Q: The target is a crossover junction endodeoxyribonuclease from Schitoviridae.

Target sequence: MKTSLKIVGCDPSWRNWGIAIGNVSLATGDLKIIDMRVILTGIKEDHTKRKSQLDIESAELLCEGVRNAIDGADIVTVEVPYGSQNASAAKGQGICMGVLGSVKEDHFVYVTPQSVKKIIGDPKATKGDVVRWCVARHPEAPWPMHQGKVNISKAEHMADAIVSIYAAAQTKEFKQLISEYKNANQV

Starting nanobody binder: QVQLQESGGGLVQAGGSLRLSCAASGGTFSLYSMGWFRQAPGKEREFVAASDWDGGITYYADSVRGRFTISRDNAKNTVYLEMNSLKPEDTAVYYCAASEDFIFGLSSPETYDFWGQGTQVTVSS

Modelled complex:
């Protein structure tokens, strides 16, 4: 019988895929962020390989990292653009969609960039503002630190992944999953 | 900005019932998650119950689960707390609170941006 759910938020990026892993109490709805990651690709160029080979390797790293992070997850939340007006207008977006298509399961809840933007509510919010918003709500999460302060440049992708969880929580799909789990566990 | 006004408090005998109301004005009520908290003299404010913006998900403190029911009527911009089987330890000032757009952390007072003034509930033995 479960007392909490494992929830994984994703901020897809072909270079810096953000991941936040948390638990939600079925009794109280409290969300605790217990782990955060960034899947890094393309850090080094390899001039002995074609660009397409490096792109395939980036996609492989993303699939492996995402599958590892979502293993055992009860809900996965993912920010996905509306779909390109120009159909695969950017290679990175295409790689991310391919990764999502490879790893998705029934318990994925997709959110739009617009819904994520609404969570913060300030159109002038900087990356640092988003990180501070998340730290204020999850001060006990394992934030990357530098000299006793949160390292904003390392944390920004992790924070975006947390915001995807908050955006998903506004959706009927997410609320229905929560209700089903509460009913199944008599909470 | 939303403003909250509690009502329905009073004196009741143990085992009795009360229904608290919290009327909201200003803002768009259907965008808020709503919570009830209580504070007895000399104690910290404690969580009682919460409802998301459409009532689809509710949470209760263990001490009140099964006895208290939170509900809301978005057409009347009102959230309710129906309290049954009241005990002397339920004696407290009850506060209504509102939070924009969150369903996480509804048991924590820090989640809520707007608070009512409170209504006294006294349960005599």
């Amino acid at each position: 019988m479960k007392t909490s759910l494992k929830i994984v938020g994703c901020d897809p990026s072909w270079r810096n895929w953000g991941i936040a892993i948390g638990n939600v109490s079925l009794a109280t709805g409290d969300l605790k962020i217990i782990d955060m990651r960034v899947i890094l690709t393309g850090i080094k160029e390899d001039h002995t390989k074609r660009k397409s080979q490096l792109d395939i390797e980036s996609a492989e790293l993303l699939c492996e990292g995402v599958r590892n992070a979502i293993d055992g997850a009860d809900i996965v939340t993912v920010e996905v653009p509306y779909g390109s007006q120009n159909a695969s207008a950017a290679k990175g977006q295409g790689i991310c969609m391919g990764v999502l298509g490879s790893v998705k399961e029934d318990h994925f809840v997709y959110v739009t960039p617009q819904s994520v933007k609404k969570i913060i509510g300030d159109p002038k919010a900087t990356k640092g503002d988003v990180v501070r918003w998340c730290v204020a709500r999850h001060p006990e999460a394992p934030w990357p630190m530098h000299q006793g302060k949160v390292n904003i440049s390392k944390a920004e992708h992790m924070a975006d992944a947390i915001v995807s969880i908050y955006a998903a929580a506004q959706t009927k799909e997410f609320k229905q999953l929560i209700s089903e789990y509460k009913n199944a566990n008599q909470v | 900005q939303v403003q909250l006004q509690e009502s329905g408090g009073g004196l009741v005998q143990a085992g009795g019932s009360l229904r608290l109301s919290c009327a909201a004005s200003g803002g768009t009520f259907s965008l808020y998650s709503m919570g009830w908290f209580r504070q007895a003299p000399g104690k910290e404010r404690e969580f009682v119950a919460a409802s998301d913006w459409d009532g689809g998900i509710t949470y209760y403190a263990d001490s009140v689960r099964g006895r208290f029911t939170i509900s809301r009527d978005n057409a009347k911009n009102t959230v309710y707390l129906e309290m049954n089987s009241l005990k002397p330890e339920d004696t407290a000032v009850y506060y209504c609170a509102a939070s924009e757009d969150f369903i996480f952390g509804l048991s924590s007072p820090e989640t809520y941006d707007f608070w009512g003034q409170g209504t006294q509930v006294t349960v005599s033995s």

A: Every structure described here, and every effect on binding, is a computational estimate rather than a measurement.

Q: The binder's Asp54 grazes target Lys175, and its Asp101 makes a backbone hydrogen bond to target Gln170. Does D54L/D101L enhance affinity over the start?

A: No, predicted affinity is greatly diminished, and no reliable binding pose emerges. Leucines may suit these polar neighbours poorly, though neither substitution can be blamed alone.

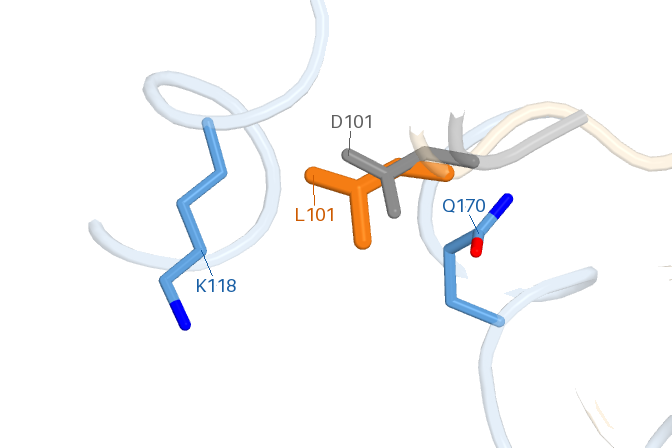
D101L with target Lys118 and Gln170, the old side chain in gray, the new in orange and target residues in blue. Throughout, dashed lines are the polar contacts of just the one model drawn; only those that persist from model to model count as bonds in the text.

Q: Binder Asp52 forms a salt bridge with target Lys175, while binder Tyr59 rests on target Ala27, Thr28 and Gly29. Would you expect D52I/Y59H to destabilise the complex?

A: Yes, it is likely much less stable. The binder cannot be placed with confidence, perhaps because it gives up a charge pair and some ring surface together.

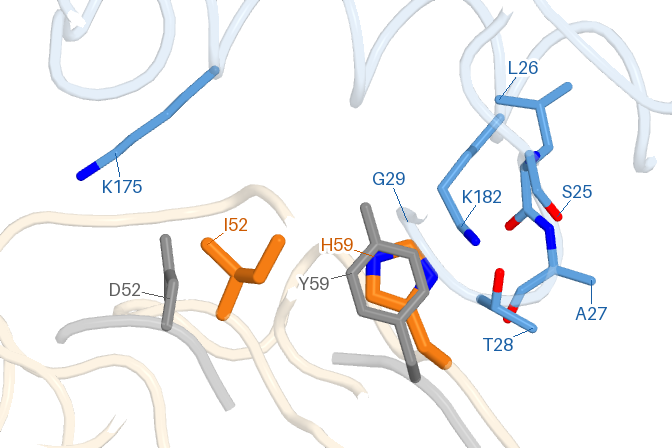
D52I/Y59H with target Ala27, Thr28, Gly29 and Lys175.

Q: Y59Q/G105Y changes that same tyrosine and binder Gly105, which hydrogen-bonds backbone to backbone with target Gly29. Does it undermine the starting design?

A: Yes, the prediction is far worse, with no convincing pose. Glutamine lacks the flat ring, and tyrosine may not fit where glycine lets the backbones meet.

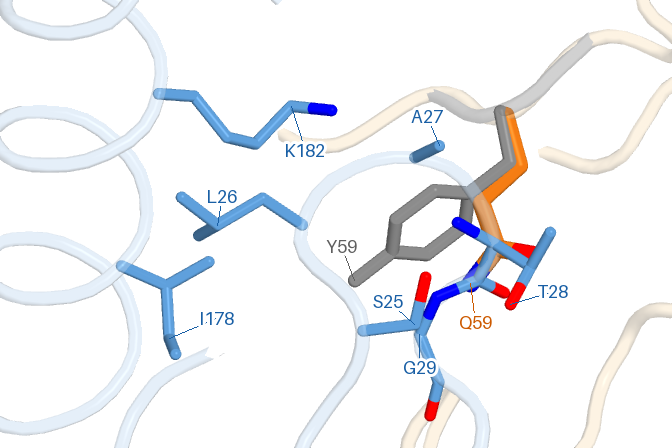
Y59Q laid onto the earlier design's pose, with target Ala27, Thr28 and Gly29.

Q: Binder Phe104, in CDR3, nestles among target Val24, Leu31, Ile165, Tyr166, Ala169 and Phe174. How would you rate F104G?

A: Very harmful, by the predictions, and no dependable pose remains. Glycine has no side chain to fill this hydrophobic pocket, which suggests that the ring is an anchor.

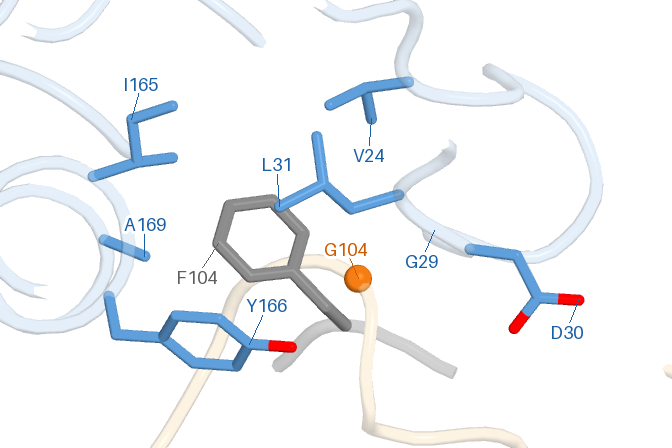
F104G with target Val24, Leu31, Ile165, Tyr166 and Ala169.

Q: Binder Gly56, in CDR2, only brushes target Ser179. Does binding rise after G56D?

A: Yes, predicted binding rises. Asp56 forms salt bridges with target Lys172 and Lys175, and binder Ile57 gains contact with target Ser179. The added acid probably complements this positively charged patch. This variant becomes the working design.

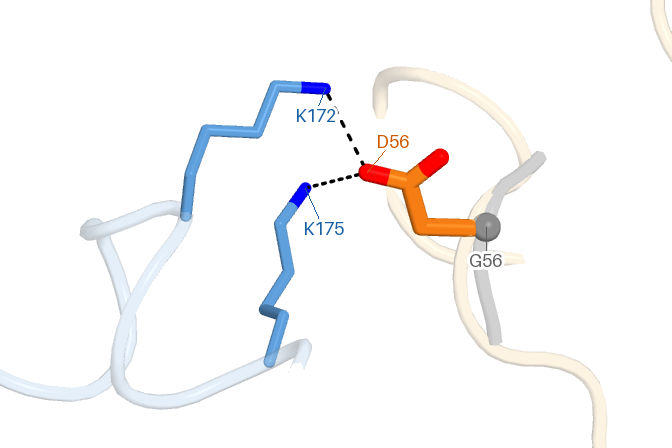
G56D with target Lys172 and Lys175.

Q: Binder Leu106 lightly touches target Asp30. Is it true, as my colleague thinks, that L106Y binds more poorly than the working design?

A: Yes, modelled binding is much poorer. Tyrosine only skims target Thr28 and Asp30, while binder Trp53 and Ile103 lose their packing against target Gln170 and Phe174, respectively. The larger ring may shift the loops while offering little in return.

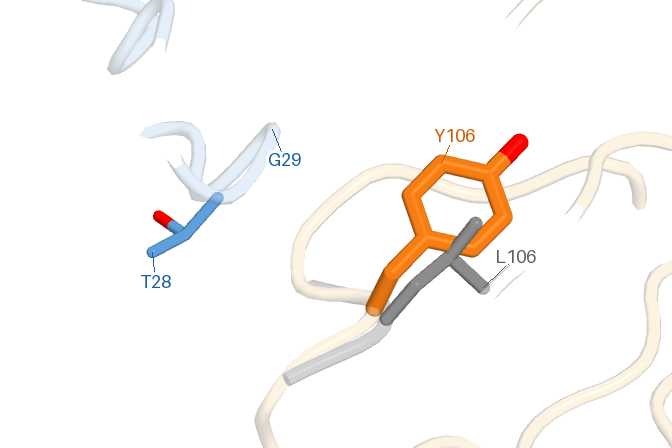
L106Y with target Thr28 and Gly29.

Q: Binder Phe102 lies against target Ile119, Tyr166 and Gln170. Does F102N show enhanced affinity?

A: Yes, computed affinity is enhanced, and F102N is kept. Asparagine hardly reaches Tyr166 and Gln170, but other contacts change. Binder Tyr59 meets target Lys182, binder Ile103 meets target Lys175, and binder Ile57 leaves target Ser179. Binder Asp101 trades a salt bridge with target Arg137 for its earlier backbone bond to Gln170. A smaller residue may let the loops settle better, although its own contacts do not explain the gain.

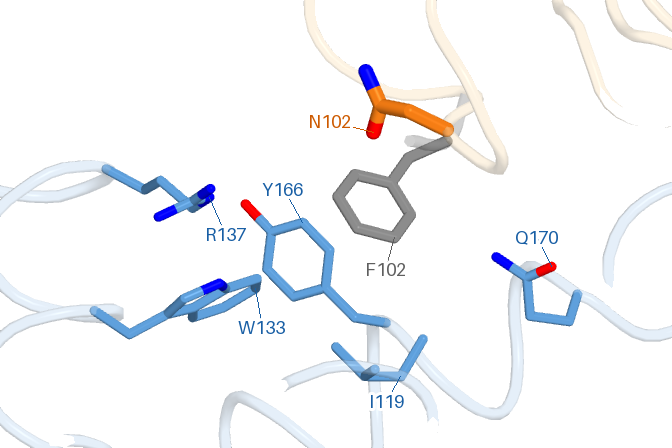
F102N with target Ile119, Arg137, Tyr166 and Gln170.

Q: Binder Glu100 has no lasting target contact, and binder Ser108 just reaches target Asp30. Would you expect E100K/S108R to destabilise the complex?

A: No, the complex is predicted to be stabilised, and both substitutions join the working design. Arg108 forms a salt bridge with Asp30, while Lys100 finds no steady partner. The new charge pair is a plausible cause, but neither substitution appears alone.

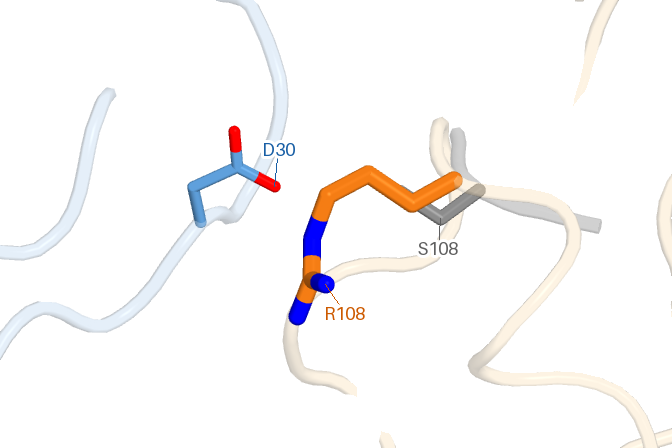
S108R with target Asp30.

Q: Binder Asp54 and Asp56 now both form salt bridges with target Lys175, and Asp56 has a backbone hydrogen bond to target Ser179. Does D54N/D56H undermine what the working design does well?

A: Yes, it is predicted to undermine it severely, leaving no trustworthy pose. Two largely neutral side chains probably cannot replace the negative charge around Lys175.

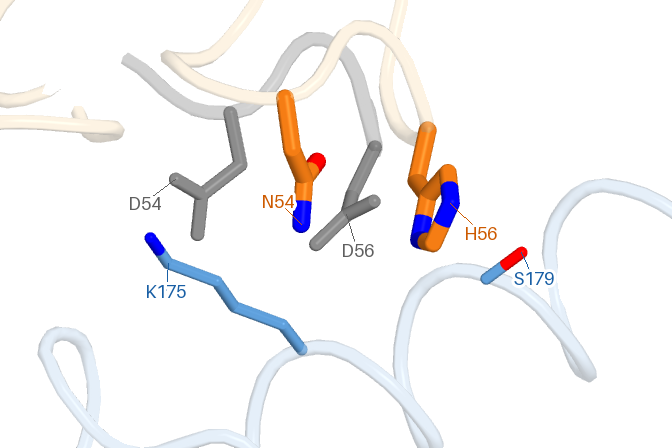
D54N/D56H with target Lys175 and Ser179.

Q: Binder Tyr59 spans target Ala27, Thr28, Gly29 and Lys182. Rate Y59H on its own.

A: It is expected to be very harmful. Histidine hydrogen-bonds to the Ala27 backbone but packs only against Thr28, and binder Ile57 loses Lys182. Broad coverage seems to matter more here than an added hydrogen bond.

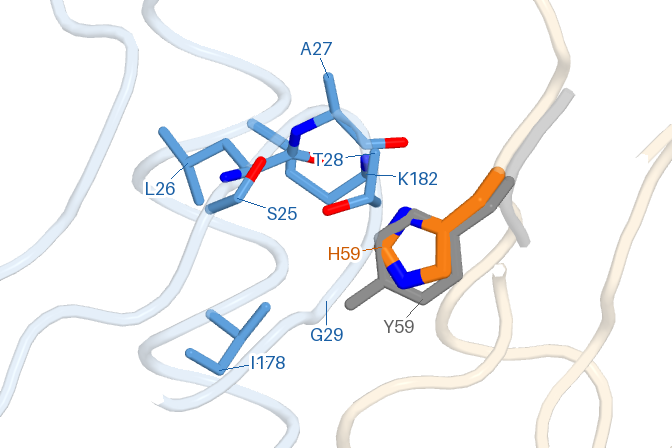
Y59H with target Ala27, Thr28, Gly29 and Lys182.

Q: Binder Asp52 still pairs with target Lys175. Does binding rise after D52F?

A: No, computed binding falls sharply. Phenylalanine leans on Lys175 but cannot balance its charge. Binder Asp56 loses its bridge to that lysine, binder Ile103 loses its packing there, and binder Tyr59 leaves target Lys182. Asp52 may help organise the surrounding contacts.

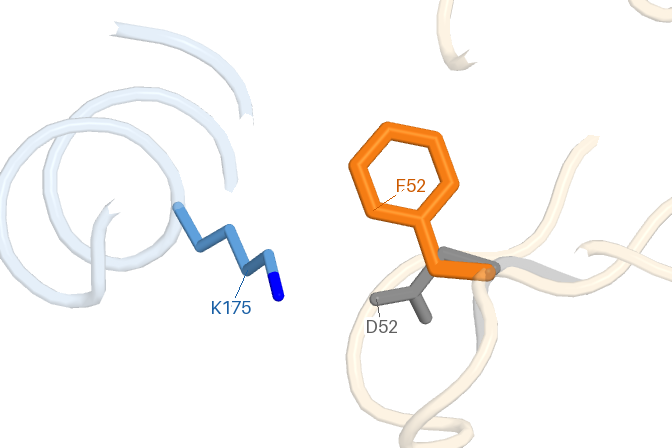
D52F with target Lys175.

Q: D52E/F104L alters that same partner of target Lys175 and the binder's ring in the hydrophobic pocket. My colleague expects poorer binding. Do you agree?

A: Yes, predicted binding is far poorer. Glu52 keeps the salt bridge, but Leu104 misses target Leu31 and Ile165, and binder Arg108 parts from target Asp30. An underfilled pocket is a likely reason, though the longer acid may contribute.

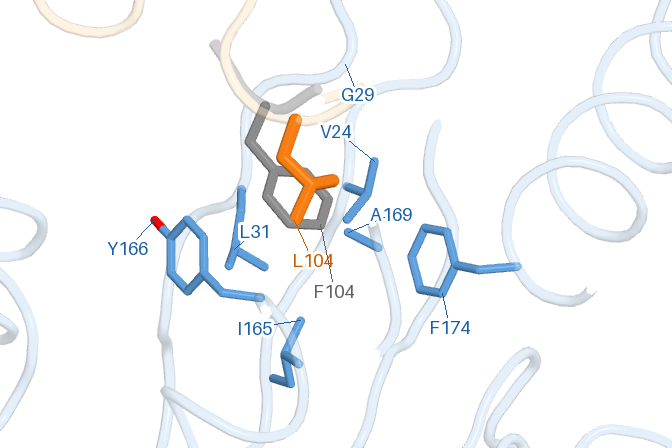
F104L with target Val24, Leu31, Ile165 and Phe174.

Q: Binder Asp56 engages target Lys175 and Ser179, while binder Ser107 now only grazes target Thr28 and Asp30. Does D56G/S107R enhance affinity?

A: No, modelled affinity is much diminished. Gly56 holds no steady contact, and Arg107 rests on Thr28 without bridging to Asp30. Binder Ile57, Thr58 and Tyr59 all lose target Lys182. Undoing G56D probably hurts, but the arginine's share is unknown.

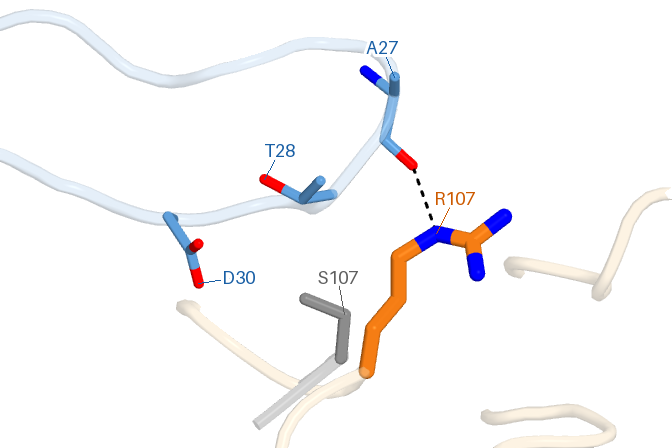
S107R with target Ala27, Thr28 and Asp30.

Q: D52H/Y59W replaces a binder acid bridging to target Lys175 and the tyrosine between target Ala27 to Gly29 and Lys182. Would you expect it to destabilise the complex?

A: Yes, a large loss of stability is predicted. Trp59 additionally reaches target Leu26 and Ile178, but His52 scarcely meets Lys175. Binder Ile103, Gly105 and Arg108 lose their links to target Lys175, Gly29 and Asp30, respectively. The missing charge, the bulkier ring or both may be responsible.

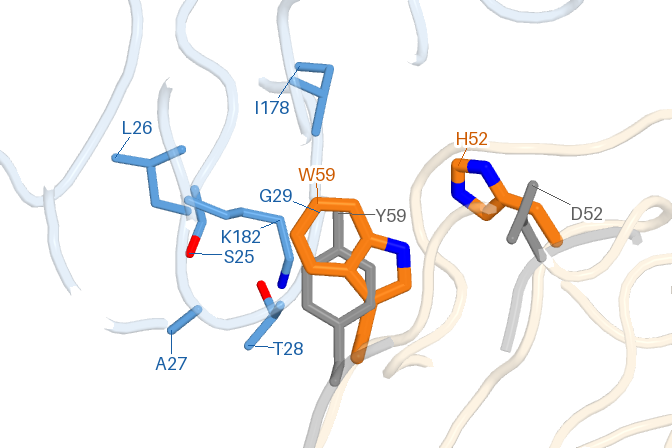
D52H/Y59W with target Leu26, Ala27, Thr28, Ile178 and Lys182.

Q: Binder Ser107 sits at the edge of target Thr28 and Asp30. Does S107D undermine the working design?

A: Yes, heavily, according to the prediction. Asp107 presses against Thr28, as arginine does, so this spot may prefer a small residue. Repulsion from Asp30 could add to the cost.

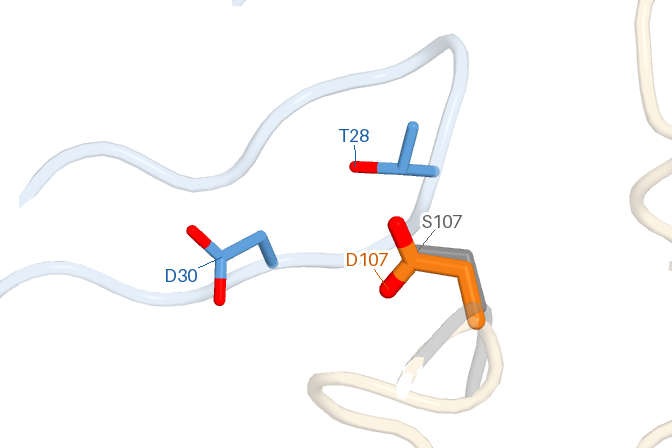
S107D with target Thr28 and Asp30.

Q: Binder Asp56 contacts target Lys175 and Ser179, and binder Phe104 fills the hydrophobic pocket. How would you rate D56E/F104H?

A: Very harmful is the prediction, with no credible pose. Histidine may be too polar for the pocket, and glutamate may misplace the charge, but their effects cannot be separated.

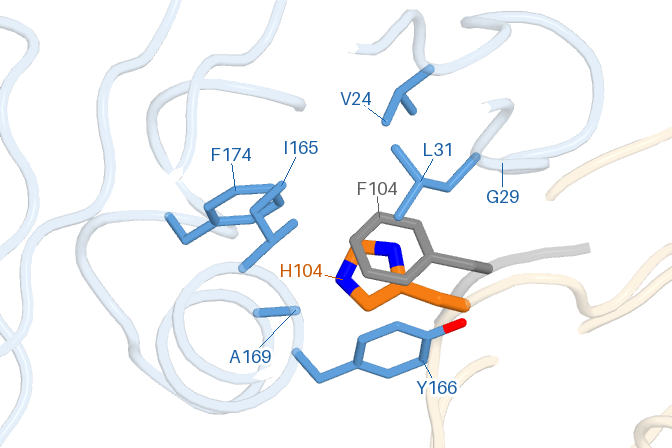
F104H with target Val24, Leu31, Tyr166 and Phe174.

Q: Which design is best overall?

A: The one carrying G56D/E100K/F102N/S108R. It is predicted to be far better than the start, and its interface is modelled with confidence.

Final sequence: QVQLQESGGGLVQAGGSLRLSCAASGGTFSLYSMGWFRQAPGKEREFVAASDWDGDITYYADSVRGRFTISRDNAKNTVYLEMNSLKPEDTAVYYCAASKDNIFGLSRPETYDFWGQGTQVTVSS

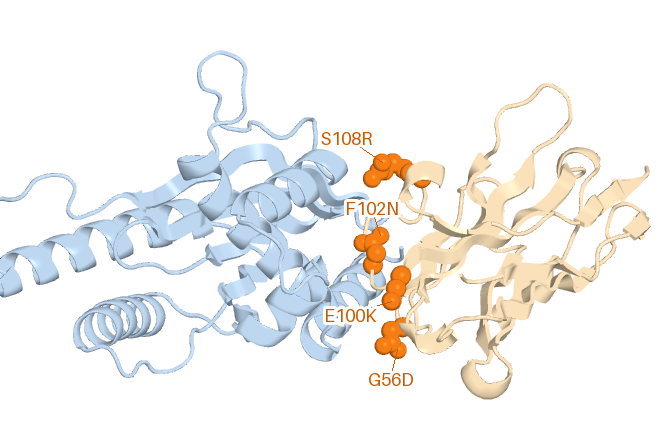
The whole final complex, with the target pale blue, the binder pale orange and side chains that differ from the start as orange spheres.

Q: What does this target want from a binder?

A: The predictions favor a hydrophobic anchor supported by complementary charges. Binder Phe104 fills the pocket between the target's strands and helices, while binder Asp52, Asp54 and Asp56 surround target Lys175, with binder Trp53, Ile57 and Ile103 packing alongside. Binder Tyr59 covers target Ala27 to Gly29 and reaches target Lys182, binder Gly105 pairs backbones with Gly29, and binder Arg108 answers the charge of target Asp30.

Elsewhere in the binder, they favor asparagine over phenylalanine at 102, leucine over tyrosine at 106, and a small, neutral serine at 107. They argue against removing the CDR2 acids, replacing Tyr59, making the anchor smaller or more polar, and placing an acid beside target Asp30.